The target is a DUF6673 domain-containing protein from Oscillospiraceae, possibly just one domain of it.

Target sequence: MSLYKFGNFEIEFDPTDVAFVEKYEFAVTKYQERITTVSKEGKASEVMMRICDIFYDVFDSLFGKGTSKKMFGKTNSVDLCAKALKQLANGMNDYSKTLELLPKGTVGSSAKGKK

Starting nanobody, numbered sequentially along the chain: QVQLVESGGGSVQAGGSLRLSCAASGVTLSKLNVGWFRQAPGKQREFVAAIGRLTGIKYYADSVKGRFTITRDNAKNTMYLQMDSLKPEDTAVYYCNAFQLDSSGTILQYWGQGTQVTVSS

Modelled complex:
């Protein structure tokens, strides 16, 4: 389990949960597609809102509708969204390292404090 | 020194088939999400297909489902796009792509140079 905090809001996820890993991989694929094709036309504020909406959809698809509202409240900040995505990506990539420690017959060396 | 090199593009009649290849060097494709995008003249680049690095699940755009098949040969560090039942609407430059959301929260990605596919009526 990895625990992440945004103000008083907390998210837990299990990077070893197969259903979650499948959702995550789909969300990353959709994120890459949308960020690659997002329209840069119009005012900077409109472009930033489109980018925020892409981030909101990542978190809402992974953790349920309304999650991005709880995480960010009234704030529409590309920087805050990027920082939140960094935390998620760190949690998922840390598990990949832990899997490399899984056993050649050794119990307890894997995922210290995260399983 | 990462290179993705597409091949297999060309001209074909509607209803025909083509197989695109994307050979990678300087990176191991089995450690990345891999996929294909395409861009028709005057249009935005669009998603075609991908394979997830963690699950091996294949994703397709609705417009190509049932006609296109993405595969990966890890021993050859190469991915493929089999395109069957081709339509004039499939005419585009096809790009192979490898990507990962890294620990910094950044999409690390590599693109090929593209290969032209032209489908005649």

Nothing here comes from a binding measurement: every structure and outcome is a prediction.

What does A50R do to the starting design? The binder's Ala50, in CDR2, only grazes target Thr29. Computed binding goes up. Arg50 rests against Thr29 and hydrogen-bonds to target Gln32, so its length probably brings a polar group to a partner that alanine cannot reach. Binder Ser103 also gains a backbone bond to target Asn90. This mutant becomes the template, the design on which further swaps are made and judged.

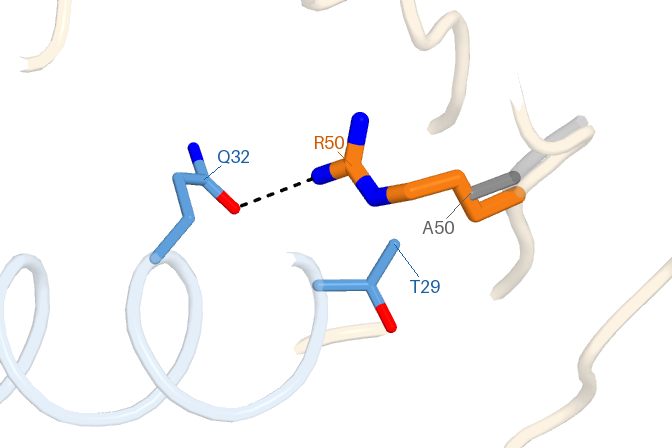
A50R beside target Thr29 and Gln32, with the old side chain gray, the new one orange and target residues blue. The close-ups each come from a single predicted structure, whose polar contacts are dashed; a bond that most other predictions lack is treated as absent in the text.

How does R53Q compare? Arg53, in the binder's CDR2, has a backbone hydrogen bond to target Glu25. Computed binding stays about level, and the template is unchanged. Gln53 keeps the bond, which suggests that the positive side chain adds little.

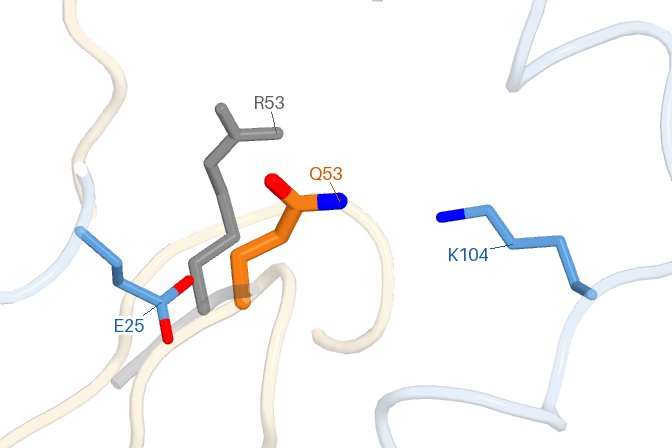
R53Q with target Glu25 and Lys104.

What happens with N33M? The binder's Asn33, in CDR1, brushes target Glu25 and Thr29. This mutant comes out far behind in the prediction. Methionine makes no firmer contact, while binder Phe99 loses its hold on Thr29. The longer side chain may disturb its neighbors.

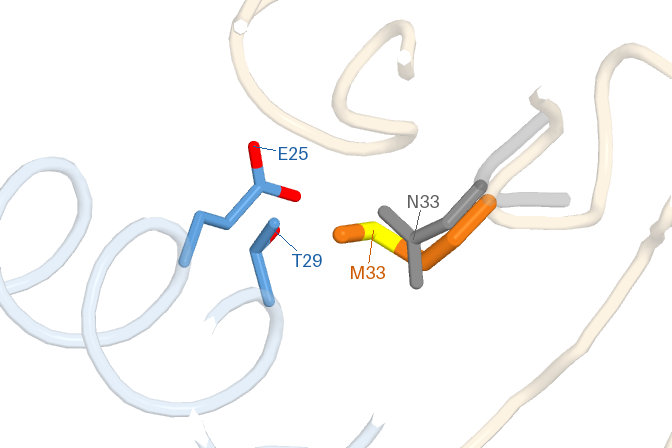
N33M near target Glu25 and Thr29.

What is the effect of L101E? Leu101, in the binder's CDR3, lies against target Val28, Leu85 and Ala89. Computed binding goes down. Glu101 hydrogen-bonds to target Tyr24 and still touches Val28 and Ala89, but gives up Leu85. The new bond probably cannot repay the cost of putting a charge in a hydrophobic patch.

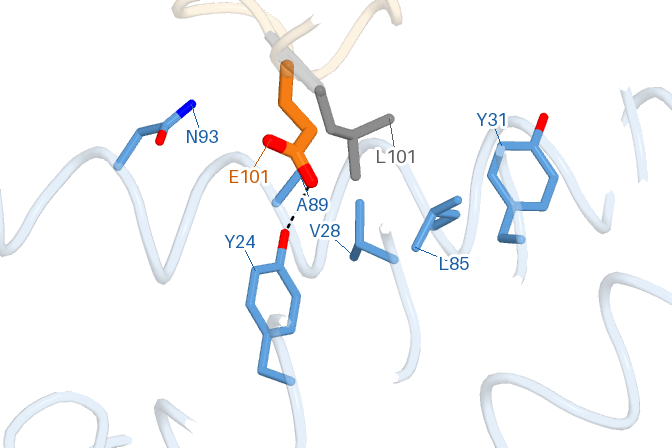
L101E among target Tyr24, Val28, Leu85 and Ala89.

How does G56D+S104T+Q109T fare? On the binder, Gly56 grazes target Glu25, Ser104 grazes target Lys86, and Gln109 hydrogen-bonds to target Gln32. Computed binding drops steeply. Asp56 and Thr104 remain marginal, and Thr109 has no lasting contact. Losing the bond to Gln32 is a plausible cause, though this mutant cannot separate the swaps.

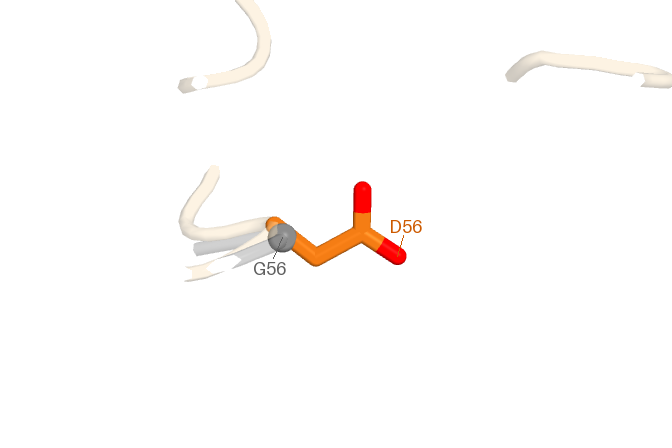
G56D, with no target residue near enough to be drawn.

What about R53Y+T55D+I107L? The binder's Arg53 bonds to target Glu25 through the backbone. Its Thr55 touches target Glu22 and Glu25 and hydrogen-bonds to the latter, and its Ile107, in CDR3, leans on target Tyr31 and Gln32. The prediction puts this mutant far behind. Tyr53 keeps the backbone bond and Leu107 keeps Gln32, but Asp55 loses threonine's bonds and sets a negative charge beside Glu25. That exchange is the likeliest cause, although it is not tested alone.

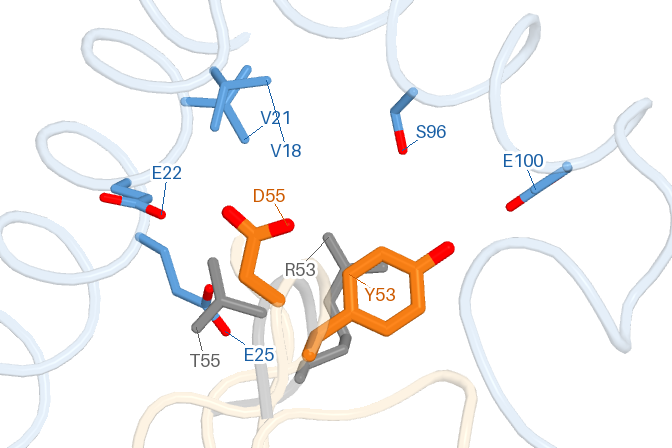
T55D and R53Y near target Val21, Glu22 and Glu25.

What does S103P change? Ser103, in the binder's CDR3, touches target Asn93 and shares a backbone-to-backbone hydrogen bond with target Asn90. Computed binding hardly moves, so the template stays. Proline, which has no backbone NH, loses the bond but still touches Asn93. The bond therefore seems dispensable, and its loss in other mutants is a weak explanation for their results.

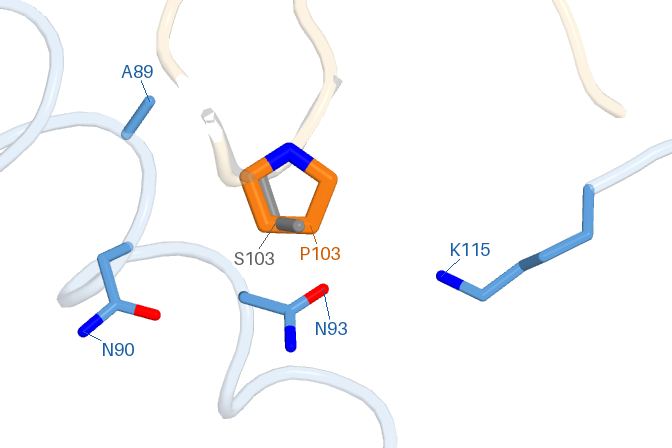
S103P beside target Ala89, Asn90 and Asn93.

Where does L101I land? The binder's Leu101 covers target Val28, Leu85 and Ala89. It lands far behind in the prediction. Ile101 keeps those partners and adds target Tyr31, so its own contacts do not explain the fall. Branching next to the backbone may bend CDR3, since binder Ser103 comes away from target Asn90 and Asn93. Hydrophobicity alone is apparently not enough here.

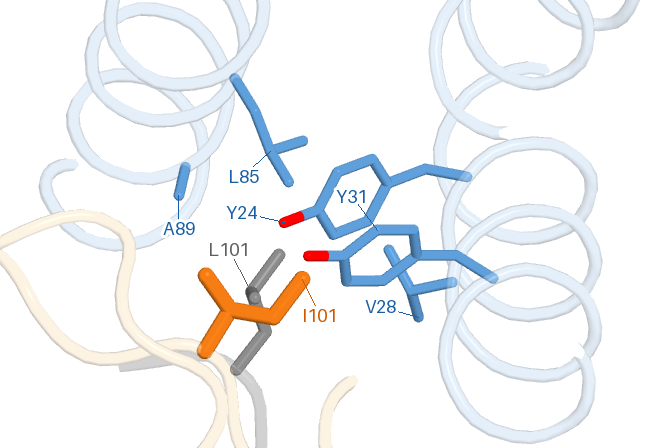
L101I among target Val28, Tyr31, Leu85 and Ala89.

What does Q109T do by itself? Gln109, in the binder's CDR3, hydrogen-bonds to target Gln32. Computed binding goes down sharply. Thr109 manages a bond to Gln32 this time, but binder Asn97 loses its own bond to that residue, and Ser103 again pulls away. The shorter side chain probably upsets the arrangement around Gln32. This swap could suffice to explain the fall with G56D+S104T+Q109T.

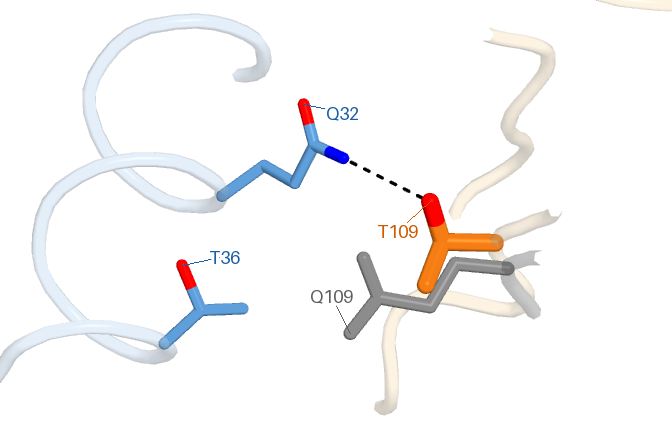
Q109T with target Gln32 and Thr36.

How does R50F+Y59F+F99S turn out? Binder Arg50 touches target Thr29 and bonds to Gln32, binder Tyr59 rests on target Phe26, and binder Phe99 spans target Val28, Thr29 and Gln32. The mutant comes out far behind in the prediction. It has no reliably modelled placement, so its contacts cannot be read. Removing both arginine's polar tip and the ring at 99 may leave the center of the interface unsupported.

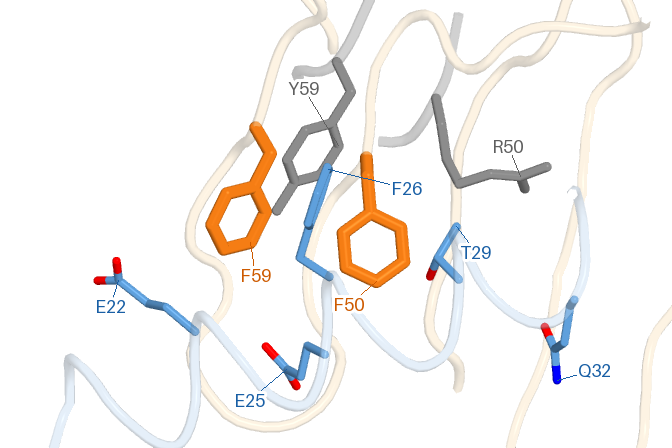
R50F and Y59F with target Phe26, Thr29 and Gln32.

What comes of F99Y+L101M+D102W? In the binder's CDR3, Phe99 sits on target Val28, Thr29 and Gln32, Leu101 meets target Val28, Leu85 and Ala89, and Asp102 just reaches Ala89. Computed binding falls a long way. The position of the nanobody is again too uncertain to give contacts. The swaps may overcrowd the loop, but none can be singled out.

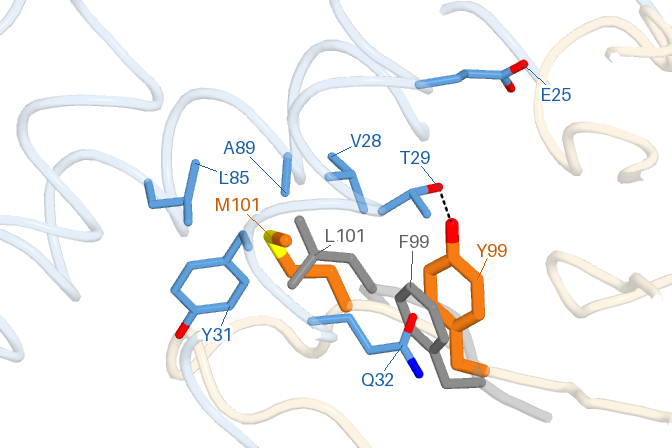
L101M and F99Y with target Val28, Thr29, Gln32, Leu85 and Ala89.

What is the result of S103N? The binder's Ser103 bonds to the backbone of target Asn90 and touches Asn93. The prediction is essentially a tie, and the template stands. Asn103 has hydrogen bonds to both target asparagines. Such bonds may merely replace ones to water, yielding little net gain.

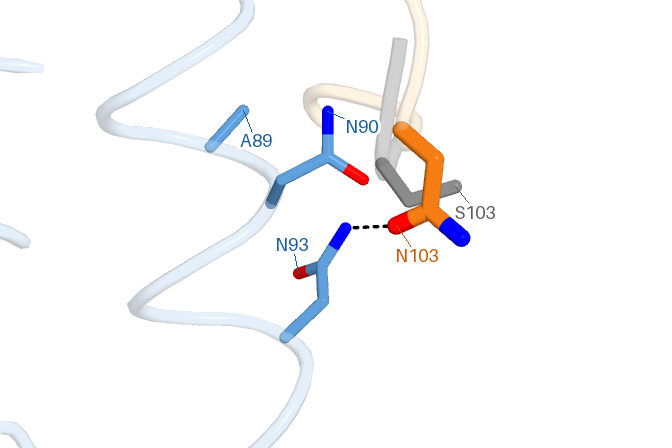
S103N beside target Asn90 and Asn93.

How does L54F+S103N+I107Y compare? Binder Leu54, in CDR2, touches target Val21 and Glu25, with a backbone bond to Glu25. Binder Ser103 meets target Asn90 and Asn93, and binder Ile107 meets target Tyr31 and Gln32. Computed binding goes far down. Phe54 leaves Val21 and spreads onto target Tyr24, Met92 and Ser96, while Tyr107 loses Gln32. Asn103 bonds to both asparagines and is neutral alone, so suspicion falls on one or both of the bulky rings.

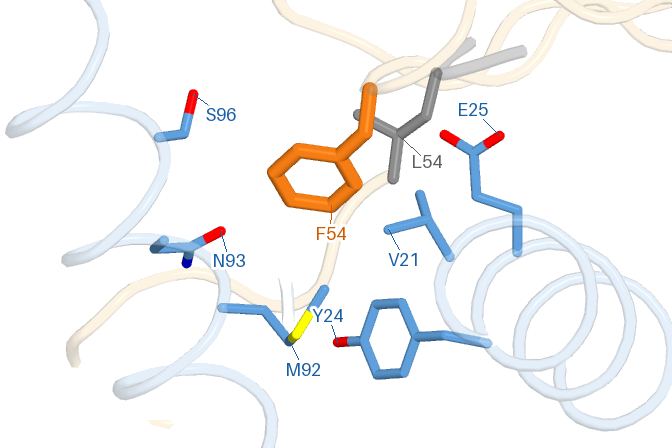
L54F among target Val21, Tyr24, Glu25, Met92 and Ser96.

What happens with F99Y+L101D+I107M? The binder's Phe99, Leu101 and Ile107 together cover target Val28, Thr29, Tyr31, Gln32, Leu85 and Ala89. This mutant ends up far behind in the prediction. The nanobody shifts on the target: Tyr99 hydrogen-bonds to Thr29, Asp101 bonds to target Tyr24 but abandons Leu85 and Ala89, and Met107 only skims Tyr31. As with L101E, polar bonds seem a poor trade for hydrophobic cover, though any of the swaps may contribute.

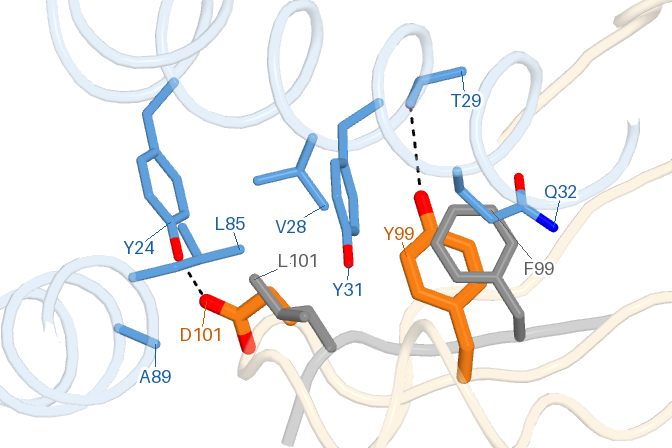
L101D and F99Y with target Tyr24, Val28, Thr29, Leu85 and Ala89.

What does R53Q+S104D+I107L do? On the binder, Arg53 has its backbone bond to target Glu25, Ser104 is at the edge of target Lys86, and Ile107 touches target Tyr31 and Gln32. The mutant comes out ahead in the prediction and becomes the template. Gln53 keeps its bond, Asp104 still only brushes Lys86, and Leu107 rests on Gln32. Binder Gln109 now lies against Gln32 and hydrogen-bonds to target Thr36, as it does in R53Y+T55D+I107L. Leucine may make room for this, and aspartate may feel some attraction to Lys86. R53Q is neutral alone, and the credit cannot be divided between the other swaps.

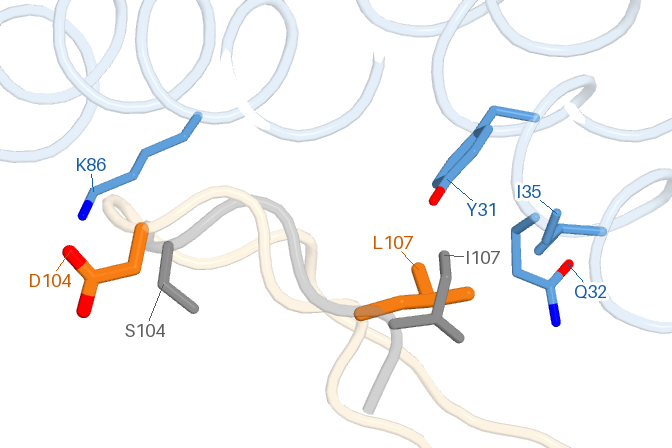
I107L and S104D with target Tyr31, Gln32, Ile35 and Lys86.

How does S103Q fare on this template? Binder Ser103 still bonds to the backbone of target Asn90 and touches Asn93. Computed binding holds steady, and the swap is not kept. Gln103 preserves both contacts and adds a hydrogen bond to Asn93. The position appears tolerant, with little to gain from extra bonds.

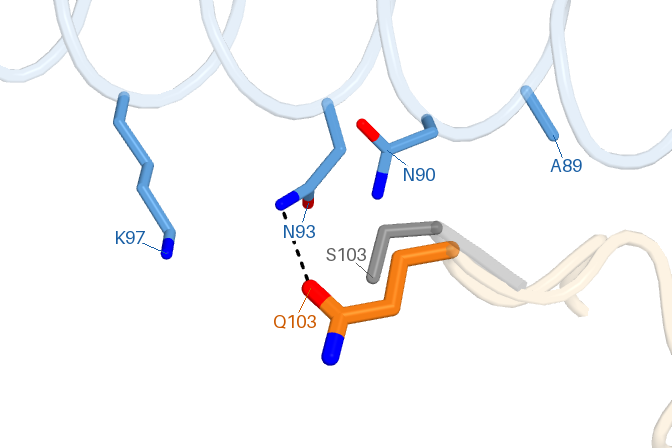
S103Q beside target Asn90, Asn93 and Lys97.

What about N33S+F99M+G105T? Binder Asn33 grazes target Glu25 and Thr29, binder Phe99 lies on target Val28, Thr29 and Gln32, and binder Gly105 skims target Leu85, Lys86 and Ala89. Computed binding goes down by a wide margin. Ser33 just reaches Gln32, Met99 moves to target Tyr31 and Gln32, and Thr105 finds no stable partner. The nanobody shifts, and its Thr55 loses the bonds to Glu25. Losing the ring at 99 may unseat it, but the other swaps could also be responsible.

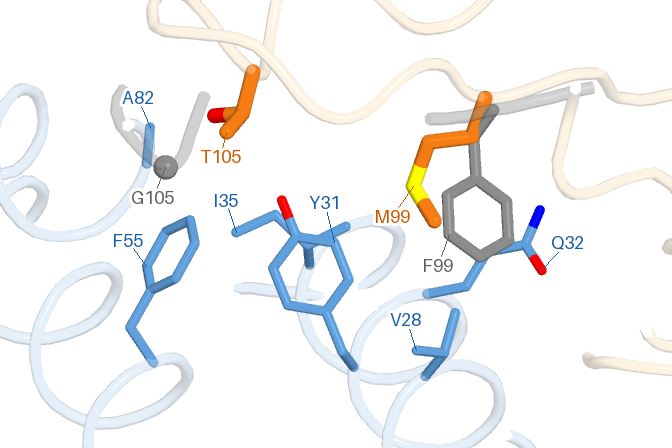
F99M and G105T near target Val28, Tyr31 and Gln32, with the old binder laid onto the new pose.

Where does L54Y+F99V+G105P stand? Binder Leu54 now touches target Val21, Tyr24 and Tyr95 and keeps its backbone bond to Glu25. Binder Phe99 covers target Val28, Thr29 and Gln32, and binder Gly105 lies loosely by target Leu85, Lys86 and Ala89. The prediction leaves this mutant far behind. Tyr54 extends to target Met92 and Ser96, Val99 retains only Gln32, and Pro105 presses on Leu85. The nanobody shifts, and its Leu101 loses Leu85. Contacts gained at the edges probably cannot replace those lost in the middle.

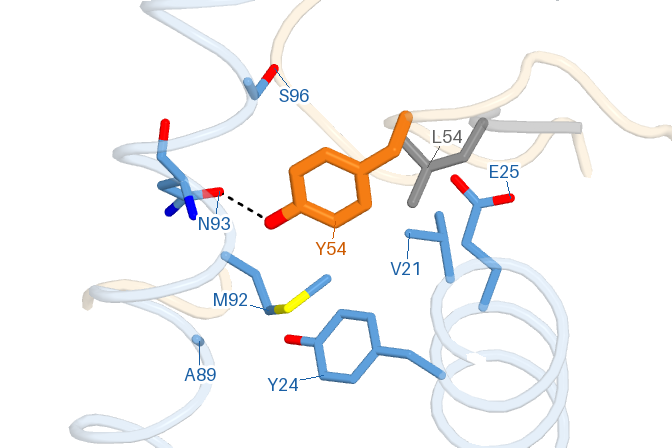
L54Y among target Val21, Tyr24, Glu25, Met92 and Ser96.

What is the effect of G52E? Gly52, in the binder's CDR2, makes only faint contact with target Glu25. Computed binding goes up, and this mutant becomes the template. Glu52 lies against target Glu25 and Thr29 and hydrogen-bonds to Thr29. Binder Asn33 also settles onto Thr29, and binder Arg50 moves its hydrogen bond there from Gln32. Filling the gap apparently outweighs the like charge of Glu25. Unlike T55D, this swap adds an acid without removing a bonding side chain.

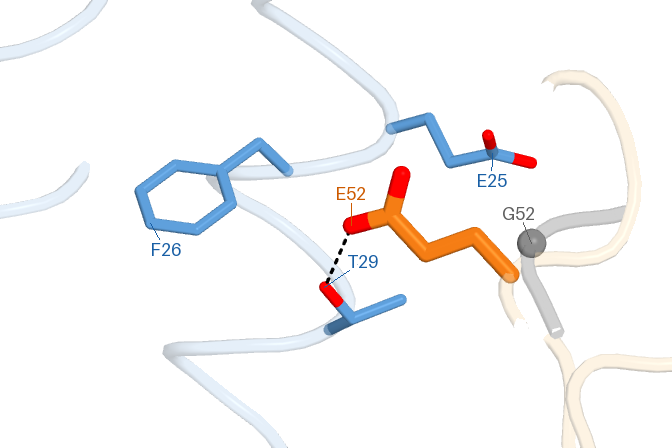
G52E with target Glu25, Phe26 and Thr29.

The best design overall is A50R+G52E+R53Q+S104D+I107L. It comes out far ahead of the start in the prediction, with a confidently modelled interface in which its Arg50 also forms a salt bridge with target Glu33.

Final sequence: QVQLVESGGGSVQAGGSLRLSCAASGVTLSKLNVGWFRQAPGKQREFVARIEQLTGIKYYADSVKGRFTITRDNAKNTMYLQMDSLKPEDTAVYYCNAFQLDSDGTLLQYWGQGTQVTVSS

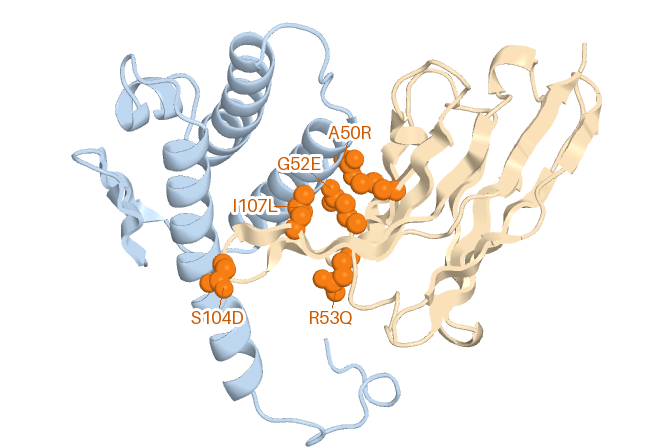
The whole final complex, with the target pale blue, the binder pale orange and side chains that differ from the start as orange spheres.

Against this target, the predictions favor a binder that closely covers the helical face bearing Glu25, Val28, Thr29 and Gln32. In the binder's CDR2, they favor long polar side chains that reach target Thr29, namely Arg50 and Glu52, with Leu54 and Thr55 holding target Glu25. In CDR3, they favor Phe99 over Thr29 and Gln32, Leu101 on the hydrophobic patch at Val28 and Leu85, and Gln109 bonded to Gln32 alongside Asn97. Leu107 and Asp104 are supported only as part of a combination. Binder position 53 accepts arginine or glutamine, and 103 accepts serine, proline, asparagine or glutamine.

The predictions disfavor methionine at binder position 33, glutamate or isoleucine at 101, and threonine at 109. Less certainly, since these swaps come only in groups, they disfavor aspartate at 55, aromatic rings at 54 or 107, and replacing Phe99 or Gly105. Filling gaps near target Thr29 while preserving the fit of CDR3 is the approach they support best.